The target is 4-carboxymuconolactone decarboxylase: MENEQLQNSTIFPLGEKVKANFVGDAYLQMVFTDATPLNTAIGNVTFAPGARNNWHSHHVGQVLLVTGGKGWYQAEGQPAQALQTGDVVNIPAHVKHWHGATKDSWFVHLAMTPGETDWLEPVEDEWFNRL

The starting binder is a nanobody (VHH), numbered sequentially along its chain: QLQLVESGGGLVQAGGSLRLSCTASGRTYQMGWFRQGPGKEREFVALIRVASGTTYYADSVKGRFTISRDNAKNTLYLQMNSLKSEDTAVYYCAAIPASPGGVVTPYYWGKGTRVTVSS

In silico complex, binder last:
């Protein structure tokens, strides 16, 4: 699916290509950045098939609202968990994890991230391809 | 606490078939099969989302294995066809318990059932 077609098929705008801390093609549109009264950033994140962020953790935590496609979530030390449209993912503070698209599907979610993110190493193709 | 009991493992010749079963003691959000071969780390095989029925497969088993569930019996199945020696492993049933607060909880695990594929 070309970017224009993807833009027209999402609930929120595709935004711009992410330049760091992701493997593969991903896109980010910040849709809410006001610190008050909710004190959280909200971004729309779109992953091409096989794309995923690096391992990372959040100082306060993160909530994902899955709006399209199929994806993975994995916390360090645990096997990956499947995600699909309609899922709500509540990620605790300081948990090392990653999320992204399955190898066969685009994946789209909102991310509510009230604090800072510590970006870590990429999720290697060898690990990902065994999913 | 959720308990998972697997059955159906055994010895089978390459090219043969087996059907694994796993009965859960409570409601689940998703269930799946993972396996651990000799000298290897535990790896993903297949998952099913309980409410939607959506399935996920590792590339190594696509077209050969079919995951399914009988909701009335709260039982997960794995139909394994065209078995290869590389499929030799202990197969573990895994599940995420149903929860109103979201999906991020650790998997619960069965004790496993051994599958040996002879050439």
């Amino acid at each position: 699916m070309e970017n224009e077609q993807l833009q027209n098929s999402t609930i929120f705008p595709l935004g711009e290509k992410v330049k760091a801390n992701f493997v593969g093609d991903a896109y980010l549109q910040m849709v809410f950045t006001d610190a008050t009264p909710l004190n959280t950033a909200i971004g729309n994140v779109t992953f091409a098939p096989g794309a995923r962020n690096n391992w990372h953790s959040h100082h306060v935590g993160q909530v994902l609202l899955v709006t399209g496609g199929k994806g993975w979530y994995q916390a360090e030390g645990q096997p990956a968990q499947a995600l699909q449209t309609g899922d709500v993912v509540n990620i605790p503070a300081h948990v090392k994890h990653w999320h992204g698209a399955t190898k066969d599907s685009w994946f789209v979610h909102l991310a509510m991230t009230p604090g800072e993110t510590d970006w870590l190493e990429p999720v290697e193709d060898e690990w990902f391809n065994r999913l | 606490q959720l308990q998972l009991v697997e059955s159906g493992g055994g010895l089978v010749q390459a090219g043969g078939s087996l059907r694994l079963s796993c009965t859960a003691s409570g409601r689940t959000y998703q269930m799946g099969w993972f396996r651990q071969g000799p000298g290897k780390e535990r790896e993903f095989v297949a998952l099913i989302r309980v409410a939607s029925g959506t399935t996920y497969y590792a590339d190594s088993v696509k077209g050969r294995f079919t995951i399914s569930r009988d909701n009335a019996k709260n039982t997960l199945y794995l139909q394994m066809n065209s078995l290869k020696s590389e499929d030799t492993a202990v197969y573990y049933c895994a599940a995420i318990p149903a929860s109103p607060g979201g999906v991020v909880t650790p998997y619960y695990w069965g004790k496993g059932t051994r599958v040996t594929v002879s050439s």

Every structure and effect described here comes from computational prediction, and none is measured.

The first candidate combines Y56T and Y107E. In the parent sequence, binder Tyr56 lies against target Lys70 and Ala82 and hydrogen-bonds to the Leu83 backbone, while binder Tyr107 rests on target Pro79 and Gln81 and bonds to the Ala80 backbone. Introducing the pair is predicted to lower binding sharply. No reliable binding arrangement emerges. Losing both aromatic rings probably removes much of the contact surface, though neither edit can be blamed alone.

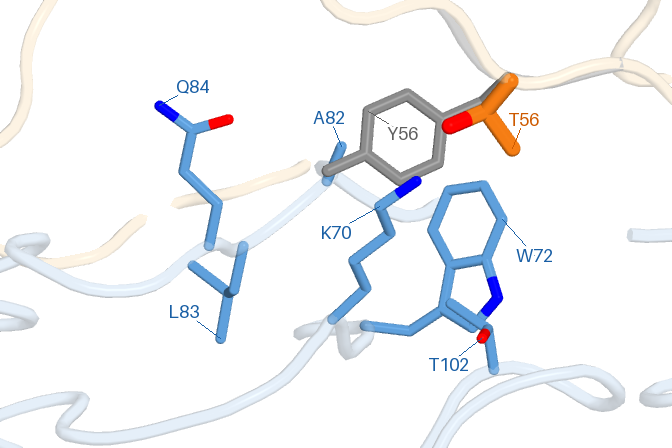
Y56T is overlaid on the parent's pose near target Lys70, Trp72, Ala82 and Leu83, with the old side chain gray, the new one orange and target residues blue. Dashes in these pictures mark polar contacts in a single prediction; the text follows the consensus of the predictions, so the two can differ.

The next candidate carries I96E, G101A and V103T. Binder Ile96 sits against target Gln81, Gly101 has no consistent partner, and Val103 grazes target Val88. Predicted affinity for this variant falls steeply. The binder cannot be placed with confidence. A charge at position 96 may be costly so close to the target, but the other edits could contribute.

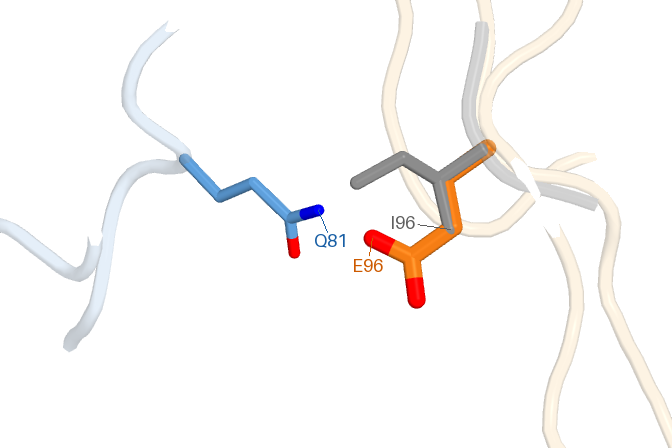
I96E is overlaid on the parent's pose beside target Gln81.

R49D changes a binder arginine that leans on target Gln84 and forms a salt bridge with target Asp87. With this edit, the binder is expected to hold the target far less firmly. The modelled complex has no dependable geometry. The likely cause is charge reversal, which replaces the salt bridge with a short acidic side chain facing another acid.

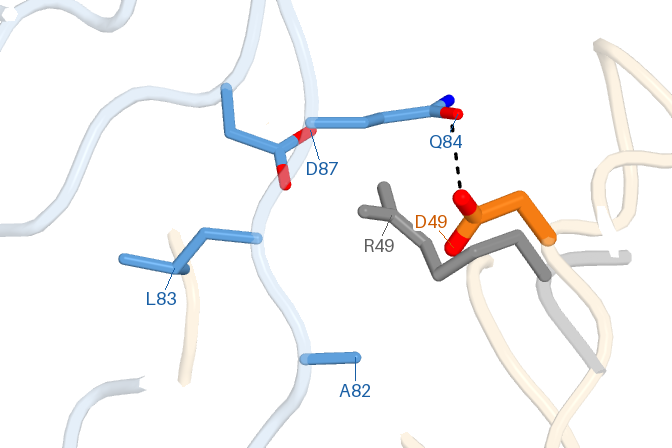
R49D is shown with target Ala82, Leu83, Gln84 and Asp87.

S52Q and Y107N come together. Binder Ser52 hydrogen-bonds to target Gln84, and binder Tyr107 covers the target stretch from Pro79 to Gln81. Introducing these edits is predicted to weaken binding greatly. No trustworthy placement is found. Asparagine probably cannot replace the broad face of a ring against the proline, although the longer side chain at 52 may also interfere.

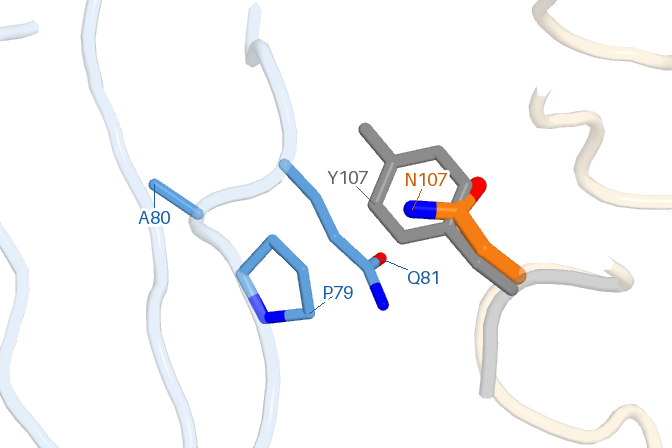
Y107N is overlaid on the parent's pose next to target Pro79, Ala80 and Gln81.

Y56E alone replaces the binder tyrosine that meets target Lys70, Ala82 and the Leu83 backbone. Predicted affinity for the Y56E variant drops a long way, and the starting design remains the parent sequence. The binder's position becomes uncertain. Glutamate could in principle pair with target Lys70, but the site appears to value a large, uncharged surface more.

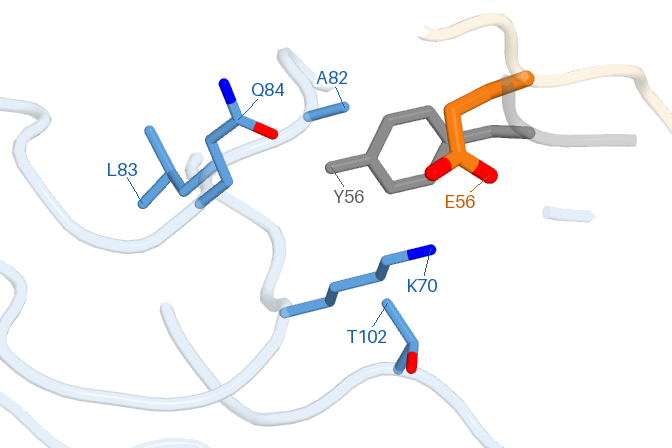
Y56E is shown among target Lys70, Ala82, Leu83, Gln84 and Thr102.

Another candidate joins Y29K, V104L and Y107W. Binder Tyr29 hydrogen-bonds to target Asp87, Val104 touches target Tyr73 and Val89, and Tyr107 lies over target Pro79 and Gln81. With these edits, the binder is predicted to hold the target more firmly, and all three enter the parent sequence.

Binder Trp107 keeps the tyrosine's packing partners and forms hydrogen bonds with target Gln78 and the backbone of Pro79 and Ala80. Leu104 meets the same residues as the valine, while Lys29 has no stable contact. Elsewhere, binder Leu47 gains contact with target Ala82, and binder Arg49 bonds to that residue's backbone. The larger ring at 107 is a plausible source of the gain, but this candidate does not isolate it.

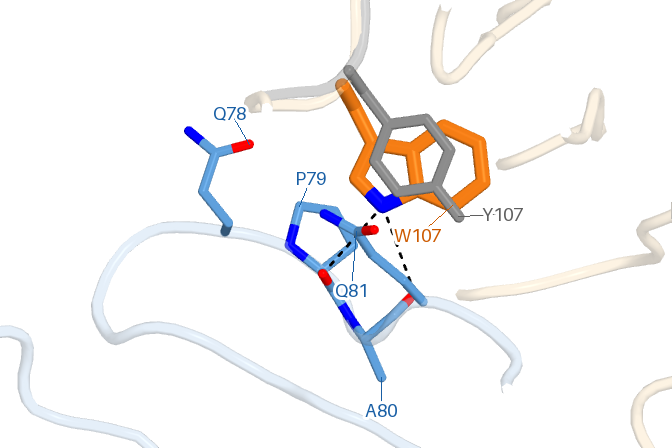
Y107W is shown along target Gln78, Pro79, Ala80 and Gln81.

T54S removes a methyl group from binder Thr54, which only brushes target Lys70 and Gln84. Introducing it is predicted to reduce binding, so threonine stays. Serine makes the same faint contacts, which leaves the loss unexplained.

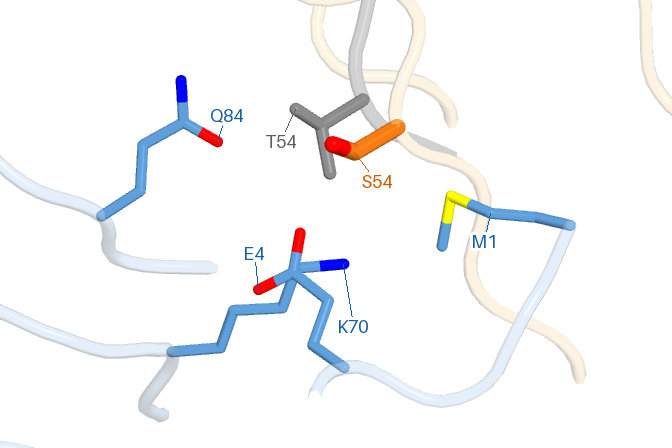
T54S is shown with target Met1, Glu4, Lys70 and Gln84.

Q30V, R49Q and I96Y form the next candidate. Binder Gln30 and Arg49 both touch target Ala82 and bond to its backbone. Arg49 also engages target Gln84 and Asp87, and binder Ile96 contacts target Gln81. Predicted affinity for this variant is much lower. No clear binding mode remains. Valine cannot make a side-chain hydrogen bond, glutamine cannot make a salt bridge, and tyrosine adds bulk, so any of the three could be responsible.

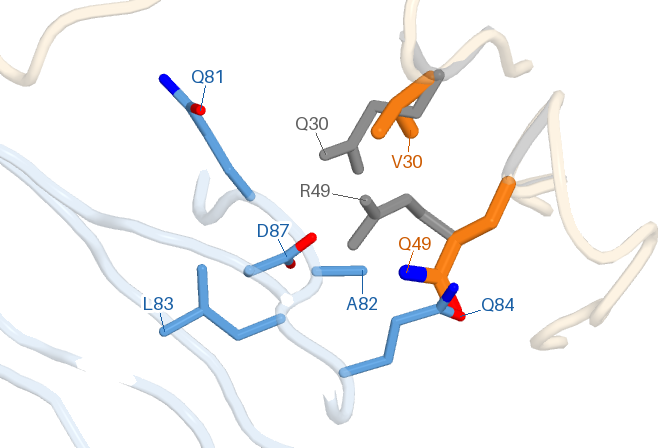
R49Q and Q30V are overlaid on the parent's pose near target Gln81, Ala82, Gln84 and Asp87.

T105G removes the side chain of binder Thr105, whose backbone hydrogen-bonds to target Gln81. With glycine here, the binder is expected to grip the target more tightly, and the edit is carried forward. The backbone bond persists and no new contact accounts for the gain. Glycine may simply let the loop adopt its bound shape with less strain.

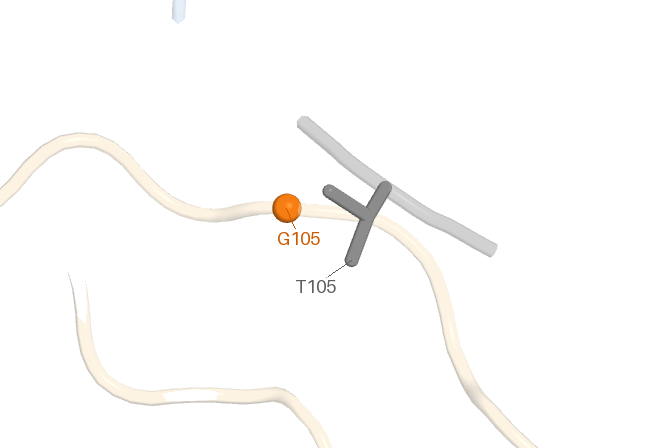
T105G is shown with no target residue near enough to draw.

Y56R alters binder Tyr56, which in the current parent sequence nestles against target Lys70, Trp72 and Ala82. Introducing arginine is predicted to cut binding severely. The binder has no convincing placement. Repulsion from target Lys70 is possible, but since glutamate also fares badly, the simpler inference is that a flexible, charged side chain of either sign is a poor substitute for the ring.

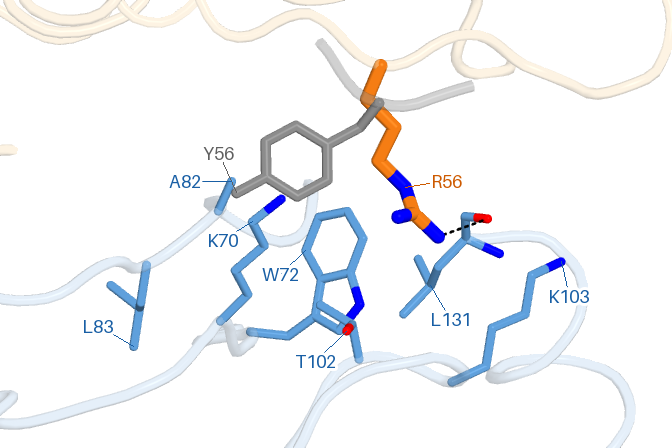
Y56R is shown with nearby target residues including Lys70, Trp72, Ala82 and Lys103.

W107I replaces the binder tryptophan that covers target Pro79 and Gln81 and bonds to the Pro79 backbone. Predicted affinity for the W107I variant goes down sharply. Isoleucine still touches both residues, but the hydrogen bond disappears, as does the one from the binder's Gly105 backbone to target Gln81. Hydrophobic character alone thus seems insufficient, and a flat ring that can donate a hydrogen bond may also keep the neighbouring loop aligned.

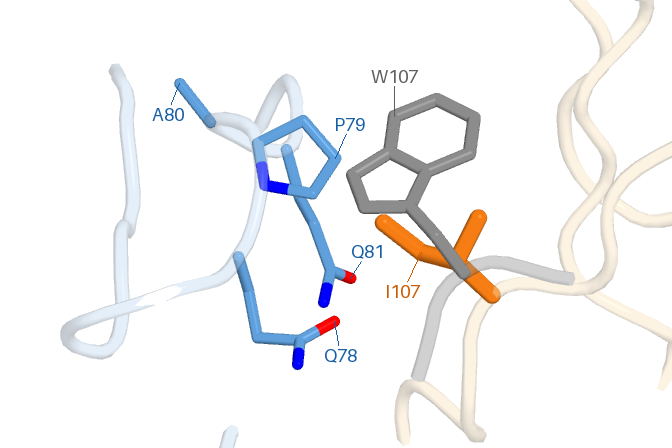
W107I is shown beside target Gln78, Pro79, Ala80 and Gln81.

Y56L puts a branched aliphatic side chain where the binder's tyrosine meets target Lys70, Trp72 and Ala82. With leucine, the binder is predicted to hold the target less firmly, so Tyr56 is retained. Leu56 keeps target Trp72 and reaches Thr102, but gives up Lys70 and Ala82. The penalty is milder than for glutamate or arginine, suggesting that a nonpolar side chain does part of the ring's job.

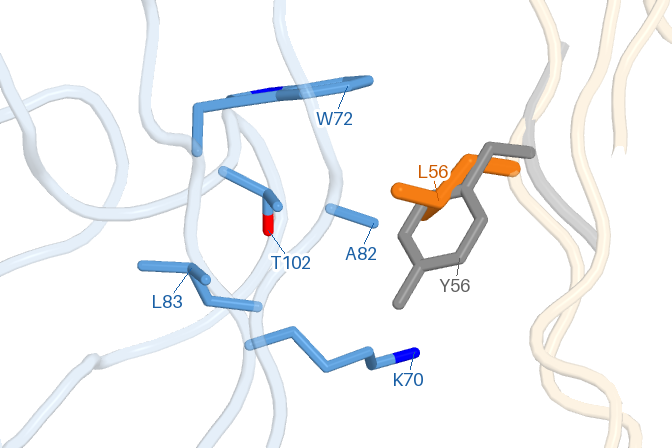
Y56L is shown among target Lys70, Trp72, Ala82, Leu83 and Thr102.

I96T places a smaller, polar residue where binder Ile96 presses on target Gln81. Introducing it is predicted to raise binding, and it joins the parent sequence. Thr96 itself hardly reaches Gln81, but binder Gln30 now hydrogen-bonds to that residue and binder Leu104 settles against it. Binder Lys29 also gains a salt bridge with target Asp87. A small neutral side chain may make room for its neighbours, which would fit the poor results of the candidates containing I96E and I96Y.

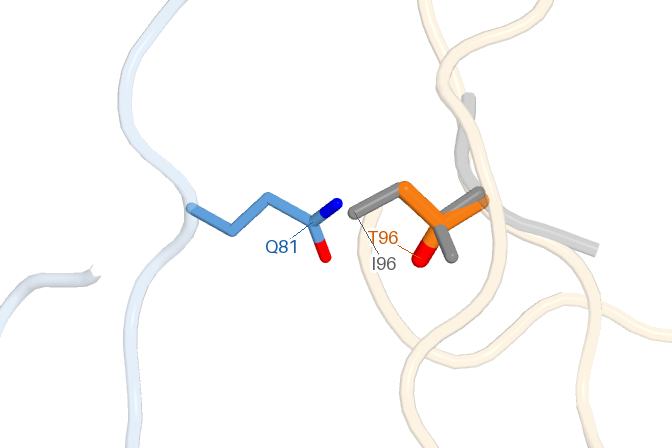
I96T is shown next to target Gln81.

S52G is paired with V103L. Binder Ser52 hydrogen-bonds to target Gln84, and binder Val103 rests on target Val88. Predicted affinity for this variant goes up, and both edits are kept.

Gly52 makes no lasting contact, but the backbone of binder Ala51 now bonds to Gln84. Leu103 stays on Val88, and binder Leu104 regains contact with target Val89. Against this, binder Tyr56 loses target Lys70, and binder Lys62 approaches the like charge of target Lys103. A more pliable loop or fuller hydrophobic packing could explain the net gain, and the two cannot be separated here.

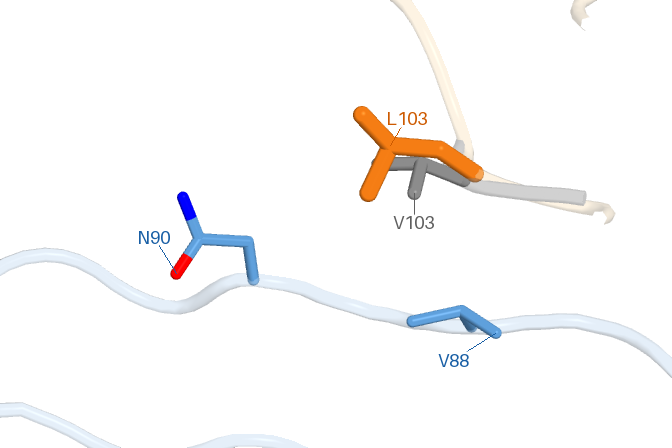
V103L is shown with target Val88 and Asn90.

R49N and L103E are tried together. Binder Arg49 engages target Ala82, Gln84 and Asp87, while binder Leu103 lies on target Val88. With these edits, the binder is expected to hold the target much more weakly, and neither is kept. Its placement is unreliable. Asparagine lacks arginine's reach and charge, and glutamate brings a charge to a nonpolar contact, so both may contribute.

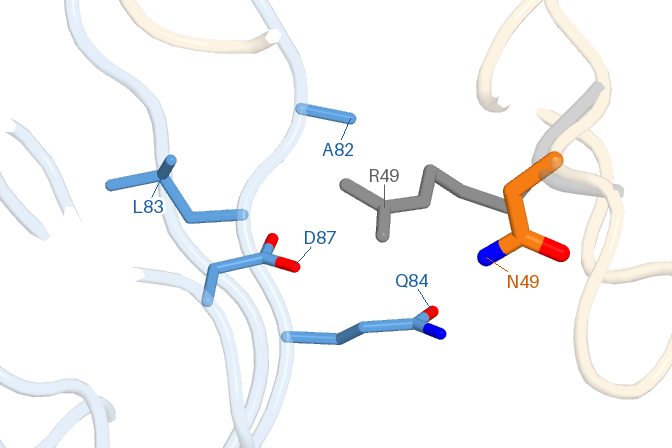
R49N is overlaid on the parent's pose near target Ala82, Leu83, Gln84 and Asp87.

The best design overall carries Y29K, S52G, I96T, V103L, V104L, T105G and Y107W. It has a confidently modelled interface and is predicted to bind far better than the starting nanobody.

Its sequence is: QLQLVESGGGLVQAGGSLRLSCTASGRTKQMGWFRQGPGKEREFVALIRVAGGTTYYADSVKGRFTISRDNAKNTLYLQMNSLKSEDTAVYYCAATPASPGGLLGPWYWGKGTRVTVSS

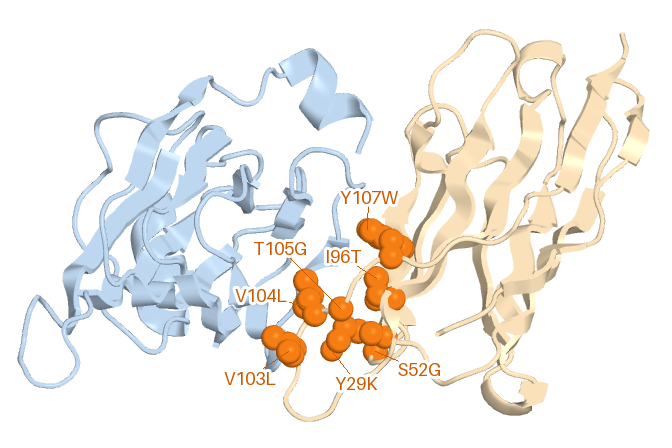
The whole final complex is shown with the target pale blue, the binder pale orange and the side chains that differ from the start as orange spheres.

The predictions favor a binder that follows the target from Pro79 to Val89 and also covers Trp72. Single edits give the clearest evidence for three binder positions. Position 49 favors arginine, which pairs with target Asp87 and bonds to the Ala82 backbone. Position 56 favors tyrosine against target Trp72 and Ala82. Position 107 favors a large aromatic residue that can hydrogen-bond, here tryptophan, over target Pro79 and Gln81.

Around these, the modelled interface uses binder Gln30 to bond with target Gln81 and Ala82, and binder Lys29 and Asp59 to form salt bridges with target Asp87 and Lys103 respectively. Leucines at binder positions 103 and 104 cover target Val88 and Val89, though neither is tested alone, and the backbones of binder Gly102 and Leu104 pair with that of Val88. Binder Phe34 and Trp109 add packing around target Pro79. Small residues are favored nearby, with threonine at 96 and glycine at 105, while position 54 prefers threonine to serine.

The predictions argue against an acid at binder position 49, a charged residue or leucine at 56, and isoleucine in place of the ring at 107. Neutral amides at 49, glutamate or tyrosine at 96, glutamate at 103, and glutamate or asparagine at 107 also look unfavorable, with the caution that each appears only alongside other edits.